Designing a minibinder against archaeal initiation factor IF-2 beta

The starting design is an 81-residue minibinder that rests two helices against translation initiation factor IF-2 subunit beta from a Micrarchaeota archaeon. The structures and outcomes described here are all predictions, with no experimental measurements behind them.

Target sequence: MSSANYEALLTRVKEKHSVKTSSGERFEAPVFIIALVGSKTFIKNFEEVAEKLRRPKEFLAKFLFKELATPGALQGRELILHAKLQPRLMQEKLASFITRMVMCKECGKPDTHLEHGGRHVEFIVCEACGARRPAL

Starting binder sequence: PSLKEIILEIKDEIIDDFYDFQLKGYQYVNDKVEEYLEENPDDEEAKEIKKLLDELLEIIIKILYIIFKIFAKIFKILDNQ

The two are predicted to dock like this:
């Protein structure tokens, strides 16, 4: 992937993200850096995004695999999806993840973390208000 | 529950188990082998283990792809009824 194509993709992602971050707390949601190589999609900054959202990278990876019905693998700090996926779609799935798995449904703040409750059981716990809900 | 709902639950369970095997089982072992090889790049037995792990990942991905295809076809049949 050429450097110019990469820069163009980053610019378009940032524009979409800035519109989405109108919450008044100035939450700056992270963005994926996407490279399309052959028939695969590479999320170059995958681990950094997971760290910023305070979620294990495996948790975010599993969400994407299921949402996209596409197998993939973690490699280094990246996620590789075994399909050619549009960057716009990838950013929409990230936005969905943030809404469903990061934002507190009681107070609306992003200050949450994941707690393990057992096999296939995870909970989202808000650090601001103490609300606790299953990660579904 | 409807037949479609039952089949969807079965699909979700199967896919979850394979992803957990990959992301928690395979990935852990692979990371440890890669760490070892960084310090011991000429260890031929470890290289062979890494090659087998690469092959295992390819098989896991192929299984998941086939599972997705099977359930897509099943749901297409159910939607036509």
């Amino acid at each position: 992937m050429s450097s110019a194509n990469y820069e163009a993709l980053l610019t378009r992602v940032k524009e979409k993200h800035s519109v989405k971050t109108s919450s008044g707390e100035r939450f700056e949601a992270p963005v994926f850096i996407i490279a399309l190589v052959g028939s695969k999609t590479f999320i170059k900054n995958f681990e950094e995004v997971a760290e910023k959202l305070r979620r294990p990278k495996e948790f975010l990876a599993k969400f994407l695999f299921k949402e996209l019905a596409t197998p993939g693998a973690l490699q280094g700090r990246e996620l590789i999806l075994h399909a050619k996926l549009q960057p716009r779609l990838m950013q929409e799935k990230l936005a969905s993840f943030i809404t469903r798995m990061v934002m507190c449904k009681e107070c609306g703040k992003p200050d949450t973390h994941l707690e393990h409750g057992g096999r296939h059981v995870e909970f989202i716990v808000c650090e601001a208000c103490g609300a606790r809900r299953p990660a579904l | 529950p409807s037949l479609k709902e039952i089949i969807l639950e079965i699909k979700d369970e199967i896919i979850d188990d394979f992803y957990d095997f990959q992301l928690k089982g395979y990935q852990y072992v692979n990371d440890k082998v890669e760490e070892y090889l960084e310090e011991n790049p000429d260890d031929e037995e470890a290289k062979e283990i890494k090659k087998l792990l690469d092959e295992l990942l390819e098989i896991i991905i192929k299984i998941l792809y086939i599972i997705f295809k099977i359930f897509a076809k099943i749901f297409k049949i159910l939607d036509n009824q």

On the binder's first helix, Asp16 forms salt bridges with target Lys62 and Lys66, Asp17 with target Arg119, and Asp20 with target Lys62. Asp16 and Asp20 also touch target His120. Binder Tyr19 and Leu23 lie against the target helix around Phe65, while binder Gln22 hydrogen-bonds to the backbone of target Gly72. From the binder's second helix, Ile61, Tyr65 and Phe68 surround Pro71 in a target loop, and Leu57 meets target Ala73.

Every mutation is in the binder. Each variant is compared with the parent sequence, meaning the best design so far.

Problem: What happens when Asp16 goes to Met and Gln22 to Asp?

Solution: The variant is computed to be strongly unfavorable, and no reliable pose emerges. Met cannot form salt bridges with target Lys62 and Lys66, and Asp lacks the amide with which Gln22 can donate a hydrogen bond to the target Gly72 backbone. Either loss could matter. The parent sequence stays.

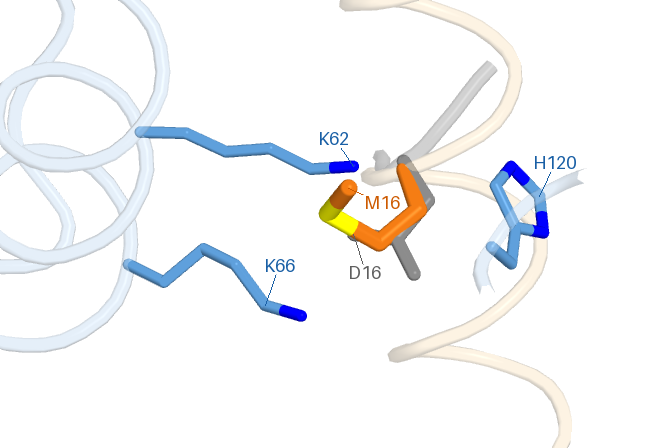
Asp16 to Met near target Lys62, Lys66 and His120, with the variant laid onto the earlier pose, the old side chain gray, the new one orange and target residues blue. Here and below, any dashes link polar atoms that lie close in one sampled model; the text follows the consensus of the predictions, so the two can differ.

Problem: How does the design fare with Asp16 to Asn and Asp17 to His?

Solution: This pair is computed to be strongly unfavorable, leaving the binder's placement uncertain. It removes neighboring negative charges that face target Lys62, Lys66 and Arg119. Losing them together may be too costly in this sequence, though neither mutation can be blamed alone. Both are dropped.

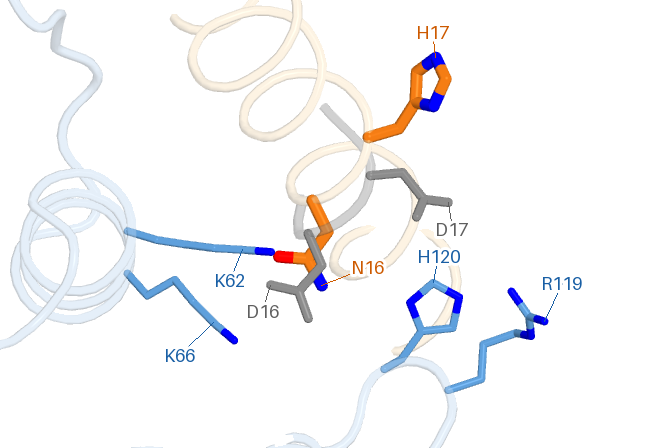
Asp16 to Asn and Asp17 to His beside target Lys62, Lys66, Arg119 and His120.

Problem: What follows from Tyr19 to Leu with Phe68 to Val?

Solution: The change is computed to be about neutral. Leu19 covers target Lys62, Phe65 and Lys66 as Tyr did, suggesting that this patch needs no aromatic partner. The shorter Val68 loses touch with target Ala69 and Pro71, and binder Asp31 comes near the like-charged target Glu58. Gains and losses may cancel, and the parent sequence is retained.

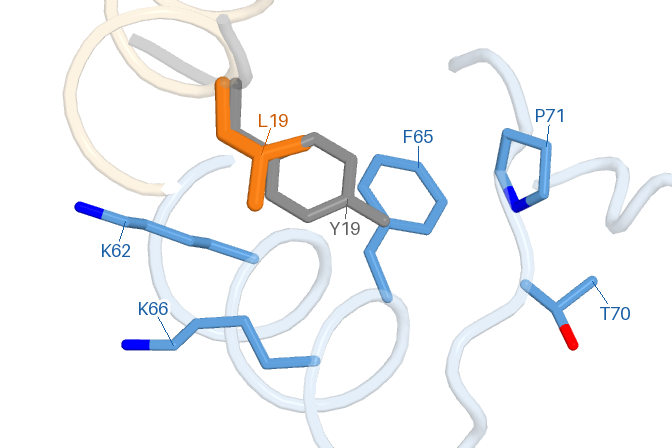
Tyr19 to Leu among target Lys62, Phe65, Lys66, Thr70 and Pro71.

Problem: What is the effect of Tyr19 to Val and Lys24 to Tyr?

Solution: Together they are computed to be strongly favorable. Val19 keeps target Lys62 and Phe65 but gives up Lys66, which binder Ile15 now touches. Lys24 had no lasting contact, whereas Tyr24 lies against target Glu58. The ring plausibly extends the interface, and the smaller residue 19 may let the helix settle better, but their shares cannot be separated. This variant becomes the parent sequence.

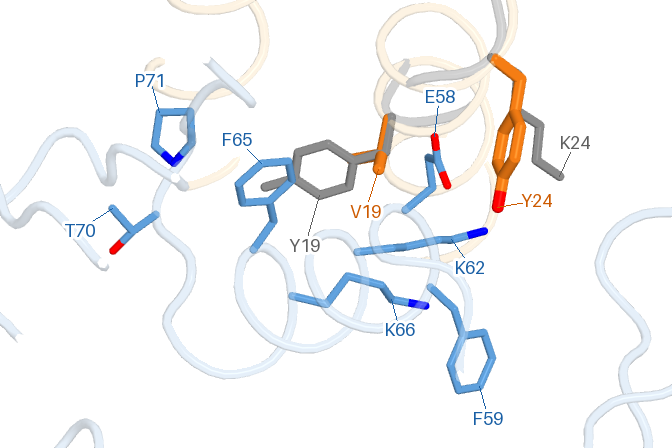
Tyr19 to Val and Lys24 to Tyr, with target Glu58, Lys62, Phe65 and Lys66 among the residues shown.

Problem: What do Asp16 to Ala and Leu23 to Met do?

Solution: They are computed to be unfavorable. Ala16 still touches target His120 but has no salt bridges to Lys62 and Lys66. Met23 keeps target Glu58, Phe65 and Leu74 while losing Ala61 and Lys62, so branched Leu may fill this site better. Neither mutation is carried forward.

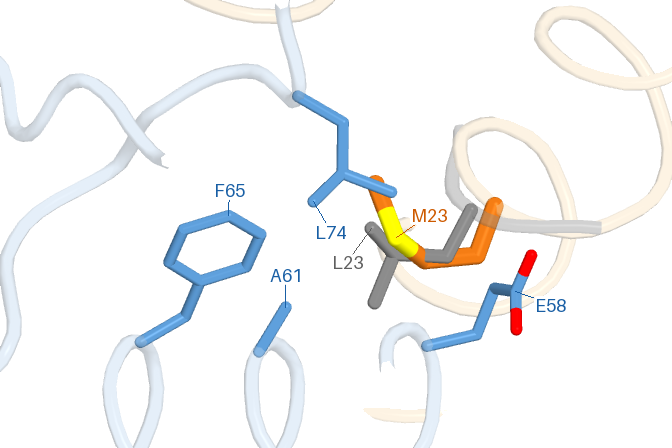
Leu23 to Met near target Glu58, Ala61, Phe65 and Leu74, with the old binder laid onto the new pose.

Problem: Where does Asp16 to Gly, with Asp17 to Tyr, leave the design?

Solution: The result is computed to be roughly neutral. Gly16 only grazes target Lys62, and Tyr17 gives up the parent's salt bridge to target Arg119 and hydrogen bond to His120. Binder Ile15 leaves target Lys66, but binder Asp12 forms a salt bridge with it, which may compensate. These aspartates are therefore not always required. The parent sequence stands.

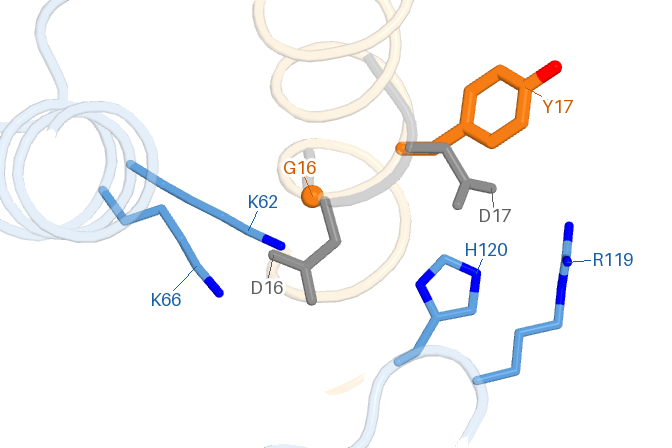
Asp16 to Gly and Asp17 to Tyr facing target Lys62, Lys66, Arg119 and His120.

Problem: On the second helix, what comes of Ile61 to Ser, Tyr65 to Ala and Phe68 to Thr?

Solution: The trio is computed to be strongly unfavorable, with no dependable pose. All the original side chains touch target Pro71, with Ile61 also reaching target His82 and Phe68 reaching target Ala69 and Thr70. Shrinking them together probably removes too much nonpolar cover from the proline ring. The variant is discarded.

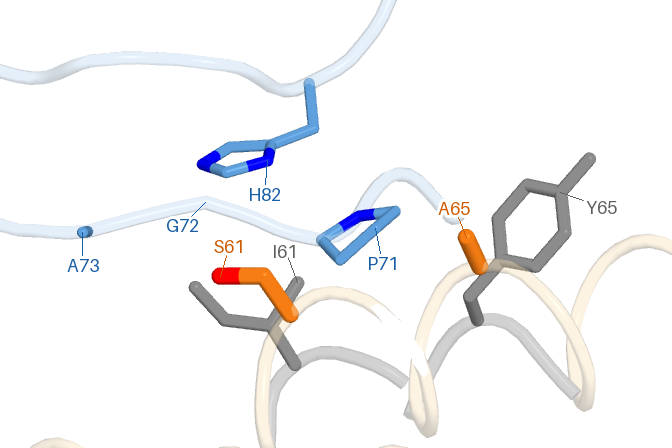
Ile61 to Ser and Tyr65 to Ala near target Pro71, Gly72, Ala73 and His82.

Problem: How do Asp20 to Glu and Ile61 to Phe affect the design?

Solution: The combination is computed to be strongly unfavorable. Glu20 keeps the charge yet loses the salt bridge to target Lys62 and the hydrogen bond to His120. Phe61 adds target Gly72 to its contacts with Pro71 and His82.

Elsewhere, binder Glu13 replaces Asp16 against target His120, and binder Tyr24 gains target Phe65 and a hydrogen bond to the Glu58 backbone. Binder Gln22 loses its bond to target Gly72, and binder Leu23 leaves target Glu58. The larger side chains seem to shift the fit, so extra contacts need not mean improvement. The parent sequence stays.

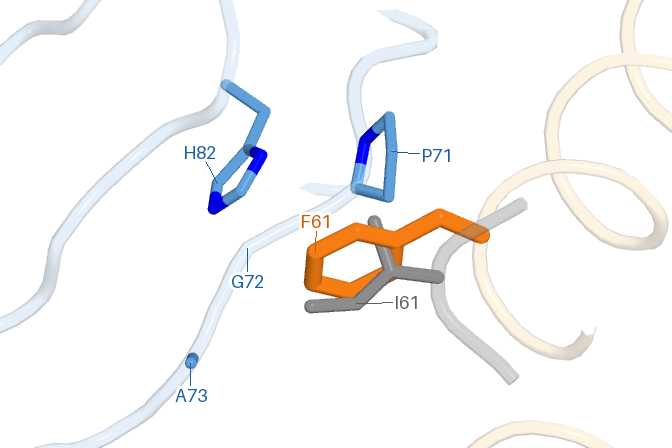
Ile61 to Phe beside target Pro71, Gly72, Ala73 and His82.

Problem: What results from Asp17 to His and Ile61 to Val?

Solution: This variant is computed to be essentially neutral and is not adopted. Val61, branched like Ile, still meets target Pro71 and His82. His17 lets go of target Arg119 and His120, and binder Asp16 also leaves His120. The links from position 17 again appear dispensable.

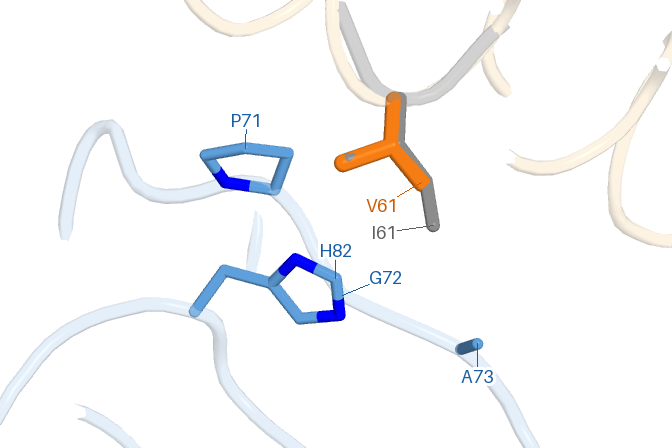
Ile61 to Val next to target Pro71, Gly72, Ala73 and His82.

Problem: What happens with Val19 to Ala, Leu23 to Asp and Tyr24 to Phe?

Solution: These mutations are computed to be strongly unfavorable, and no pose can be trusted. Asp23 is the likeliest cause, since it puts a negative charge where Leu lay among target Ala61, Phe65 and Leu74, close to acidic Glu58. Ala19 also offers target Phe65 less surface, and Phe24 lacks the hydroxyl. None is kept.

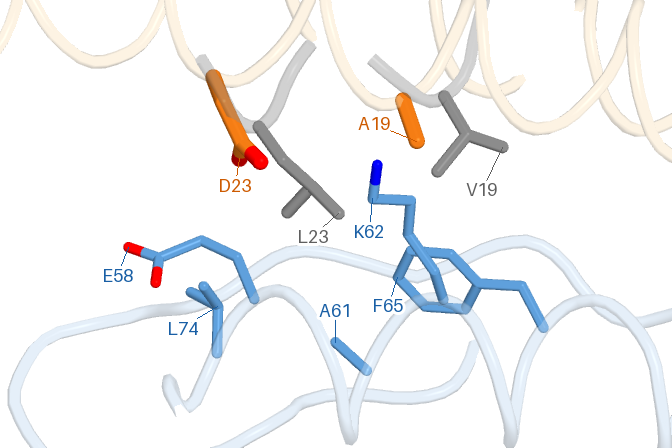
Leu23 to Asp and Val19 to Ala facing target Glu58, Ala61, Lys62, Phe65 and Leu74.

Problem: How does Asp17 to Glu, together with Leu57 to Glu, turn out?

Solution: It is computed to be strongly unfavorable. Glu17 holds the salt bridge to target Arg119 but loses the hydrogen bond to His120, while Glu57 only brushes target Ala73, as Leu did. These small differences do not explain so large a drop. The parent sequence remains.

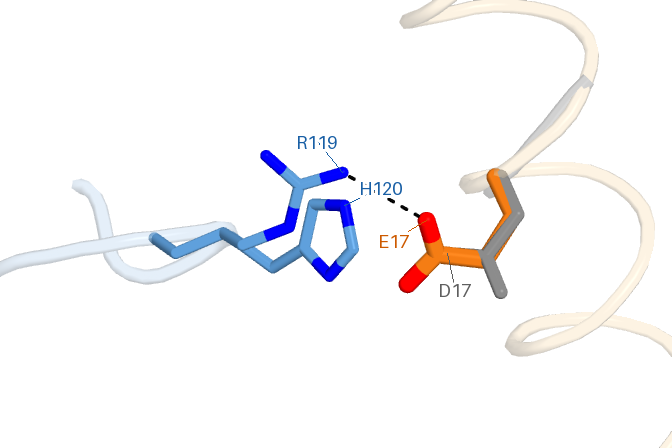
Asp17 to Glu beside target Arg119 and His120.

Problem: What do Asp16 to Tyr, Asp17 to Thr and Leu64 to Phe bring?

Solution: The set is computed to be strongly unfavorable and yields no convincing placement. Since the variant with Gly16 and Tyr17 tolerates losing the same charges, bulk is a more plausible culprit. Tyr16 may crowd target Lys62 and His120, or Phe64 may crowd target Pro71, which Leu only skims. The set is dropped.

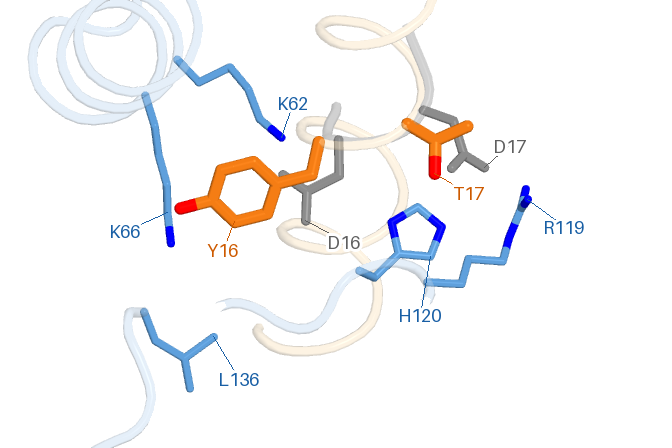
Asp16 to Tyr and Asp17 to Thr near target Lys62, Lys66, Arg119 and His120.

Problem: What about Asp17 to Glu, Ile61 to Leu and Leu64 to Gln?

Solution: This combination is computed to be unfavorable. Glu17 preserves the bonds to target Arg119 and His120, though binder Asp16 slips off His120. Leu61 touches target Gly72 as well as Pro71 and His82, and Gln64 stays at the edge of Pro71. Altered shape or added polarity may hurt, but the contacts give no clear cause. The parent sequence is unchanged.

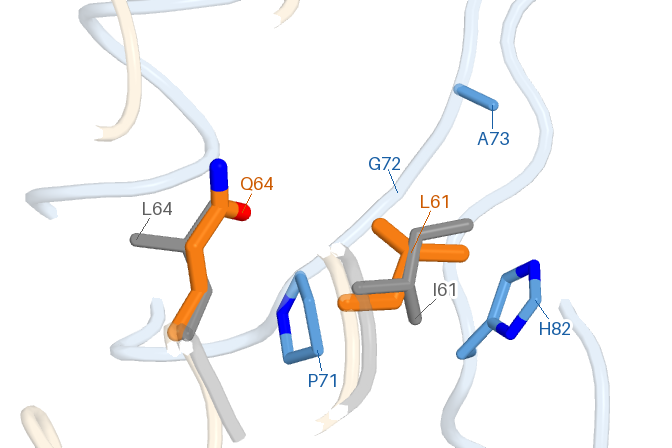
Ile61 to Leu and Leu64 to Gln around target Pro71, Gly72, Ala73 and His82.

Problem: How does the design respond to Leu57 to Asn and Ile61 to Ala?

Solution: The pair is computed to be strongly unfavorable and is set aside. Asn57 loses a light contact with target Ala73, and Ala61 hardly reaches target Pro71 and His82. Ala may be too small where Val suffices, although the earlier Glu57 variant suggests that a polar residue 57 could also be costly.

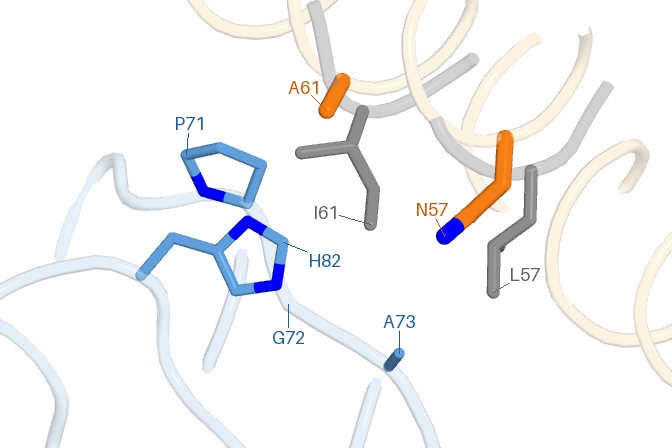
Ile61 to Ala and Leu57 to Asn near target Pro71, Gly72, Ala73 and His82.

Problem: What follows from Asp16 to Phe, Val19 to Leu and Gln22 to Ile?

Solution: The variant is computed to be strongly unfavorable, without a reliable pose. Leu19 was tolerated earlier, so suspicion falls on the others. Phe16 brings a large ring to target Lys62 and Lys66, and the Ile22 side chain cannot hydrogen-bond to target Gly72. The parent sequence stays.

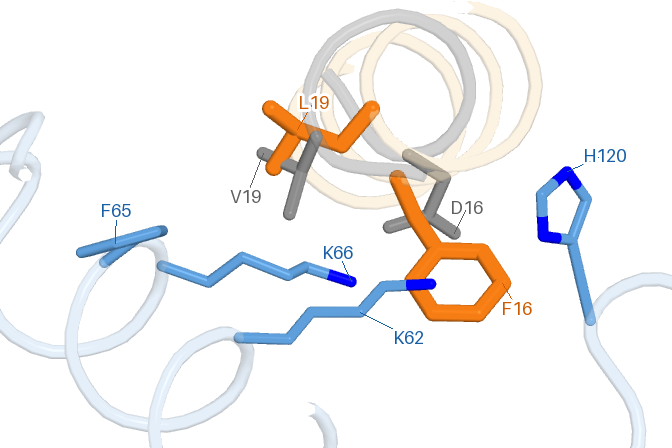
Asp16 to Phe and Val19 to Leu near target Lys62, Phe65, Lys66 and His120, with the variant laid onto the earlier pose.

Problem: What is the effect of Asp16 to Asn, Val19 to Ile and Tyr65 to His?

Solution: These mutations are computed to be favorable. Asn16 stays against target Lys62 and His120, trading its salt bridges for a hydrogen bond to Lys66. Ile19 keeps target Lys62 and Phe65 and reaches Lys66, which binder Ile15 releases. His65 keeps a ring against target Pro71. Fuller packing at position 19 may help, though no mutation is isolated. Unlike the earlier Asn16 variant, this one retains Asp17 and has Tyr24. It becomes the parent sequence.

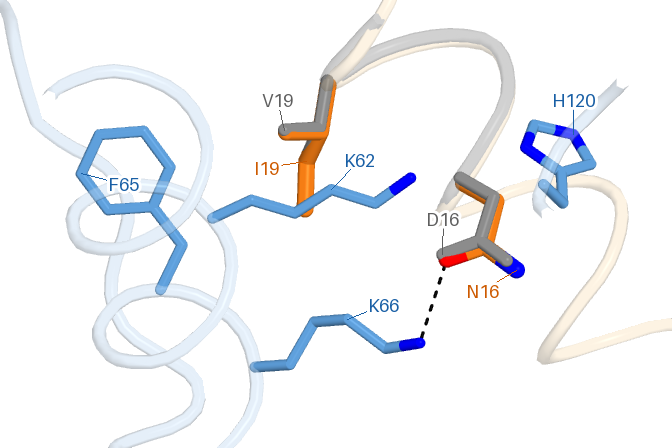
Asp16 to Asn and Val19 to Ile against target Lys62, Phe65, Lys66 and His120.

Problem: What happens with Asn16 to Asp, Ile19 to Tyr and Tyr24 to Lys?

Solution: This return to the starting residues is computed to be strongly unfavorable. Asp16 regains its salt bridges to target Lys62 and Lys66, and Tyr19 touches the same residues as Ile. However, Lys24 leaves target Glu58, and binder Leu23 loses target Ala61. Packing along this helix appears to outweigh the restored charge. The parent sequence is retained.

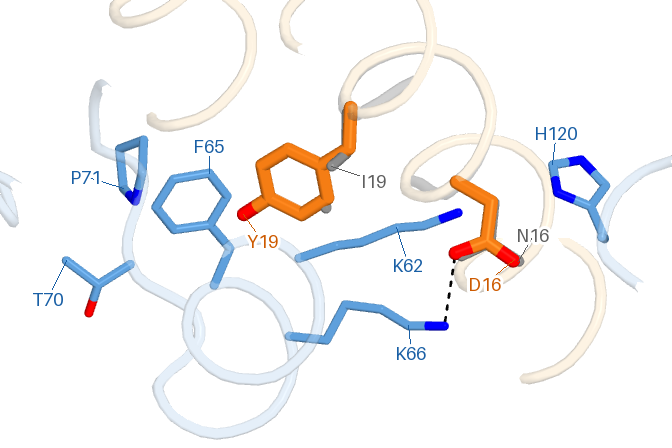
Ile19 to Tyr and Asn16 to Asp, with target Lys62, Phe65, Lys66 and His120 among the residues shown.

The best design overall carries Asp16 to Asn, Tyr19 to Ile, Lys24 to Tyr and Tyr65 to His. It is computed to be strongly favorable relative to the start, and its interface is predicted with confidence.

Final binder sequence: PSLKEIILEIKDEIINDFIDFQLYGYQYVNDKVEEYLEENPDDEEAKEIKKLLDELLEIIIKILHIIFKIFAKIFKILDNQ

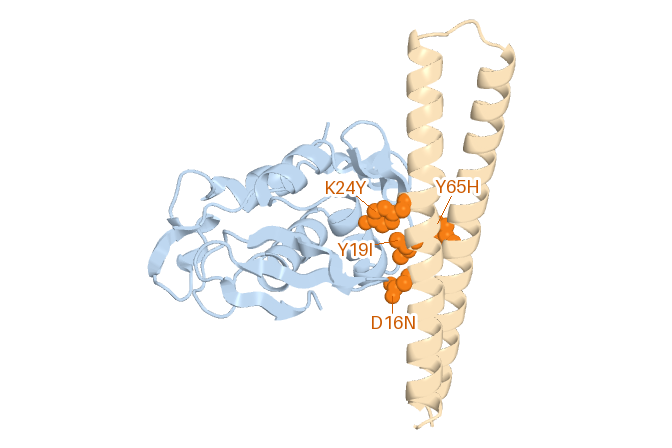
The final complex, with the target pale blue, the binder pale orange and the side chains that differ from the start as orange spheres.

Along the target helix from Glu58 to Lys66, the predictions favor close nonpolar packing: a branched Ile or Val at binder position 19, paired with Tyr24 against target Glu58, and Leu23 against target Ala61, Phe65 and Leu74. The best designs keep binder Asp20 between target Lys62 and His120, and binder Gln22 on the target Gly72 backbone. Binder position 16 suits a compact polar residue such as Asn or Asp. Binder Asp17 pairs with target Arg119 but can sometimes be replaced.

Around target Pro71, the predictions favor Ile or Val at binder position 61, a ring at 65, Leu at 57 and 64, and preferably Phe at 68. They argue against bulk at 16, charge at 23, lengthening the acids at 17 and 20, and stripping nonpolar surface from the second helix. Because every variant combines mutations, these preferences for single positions remain inferences.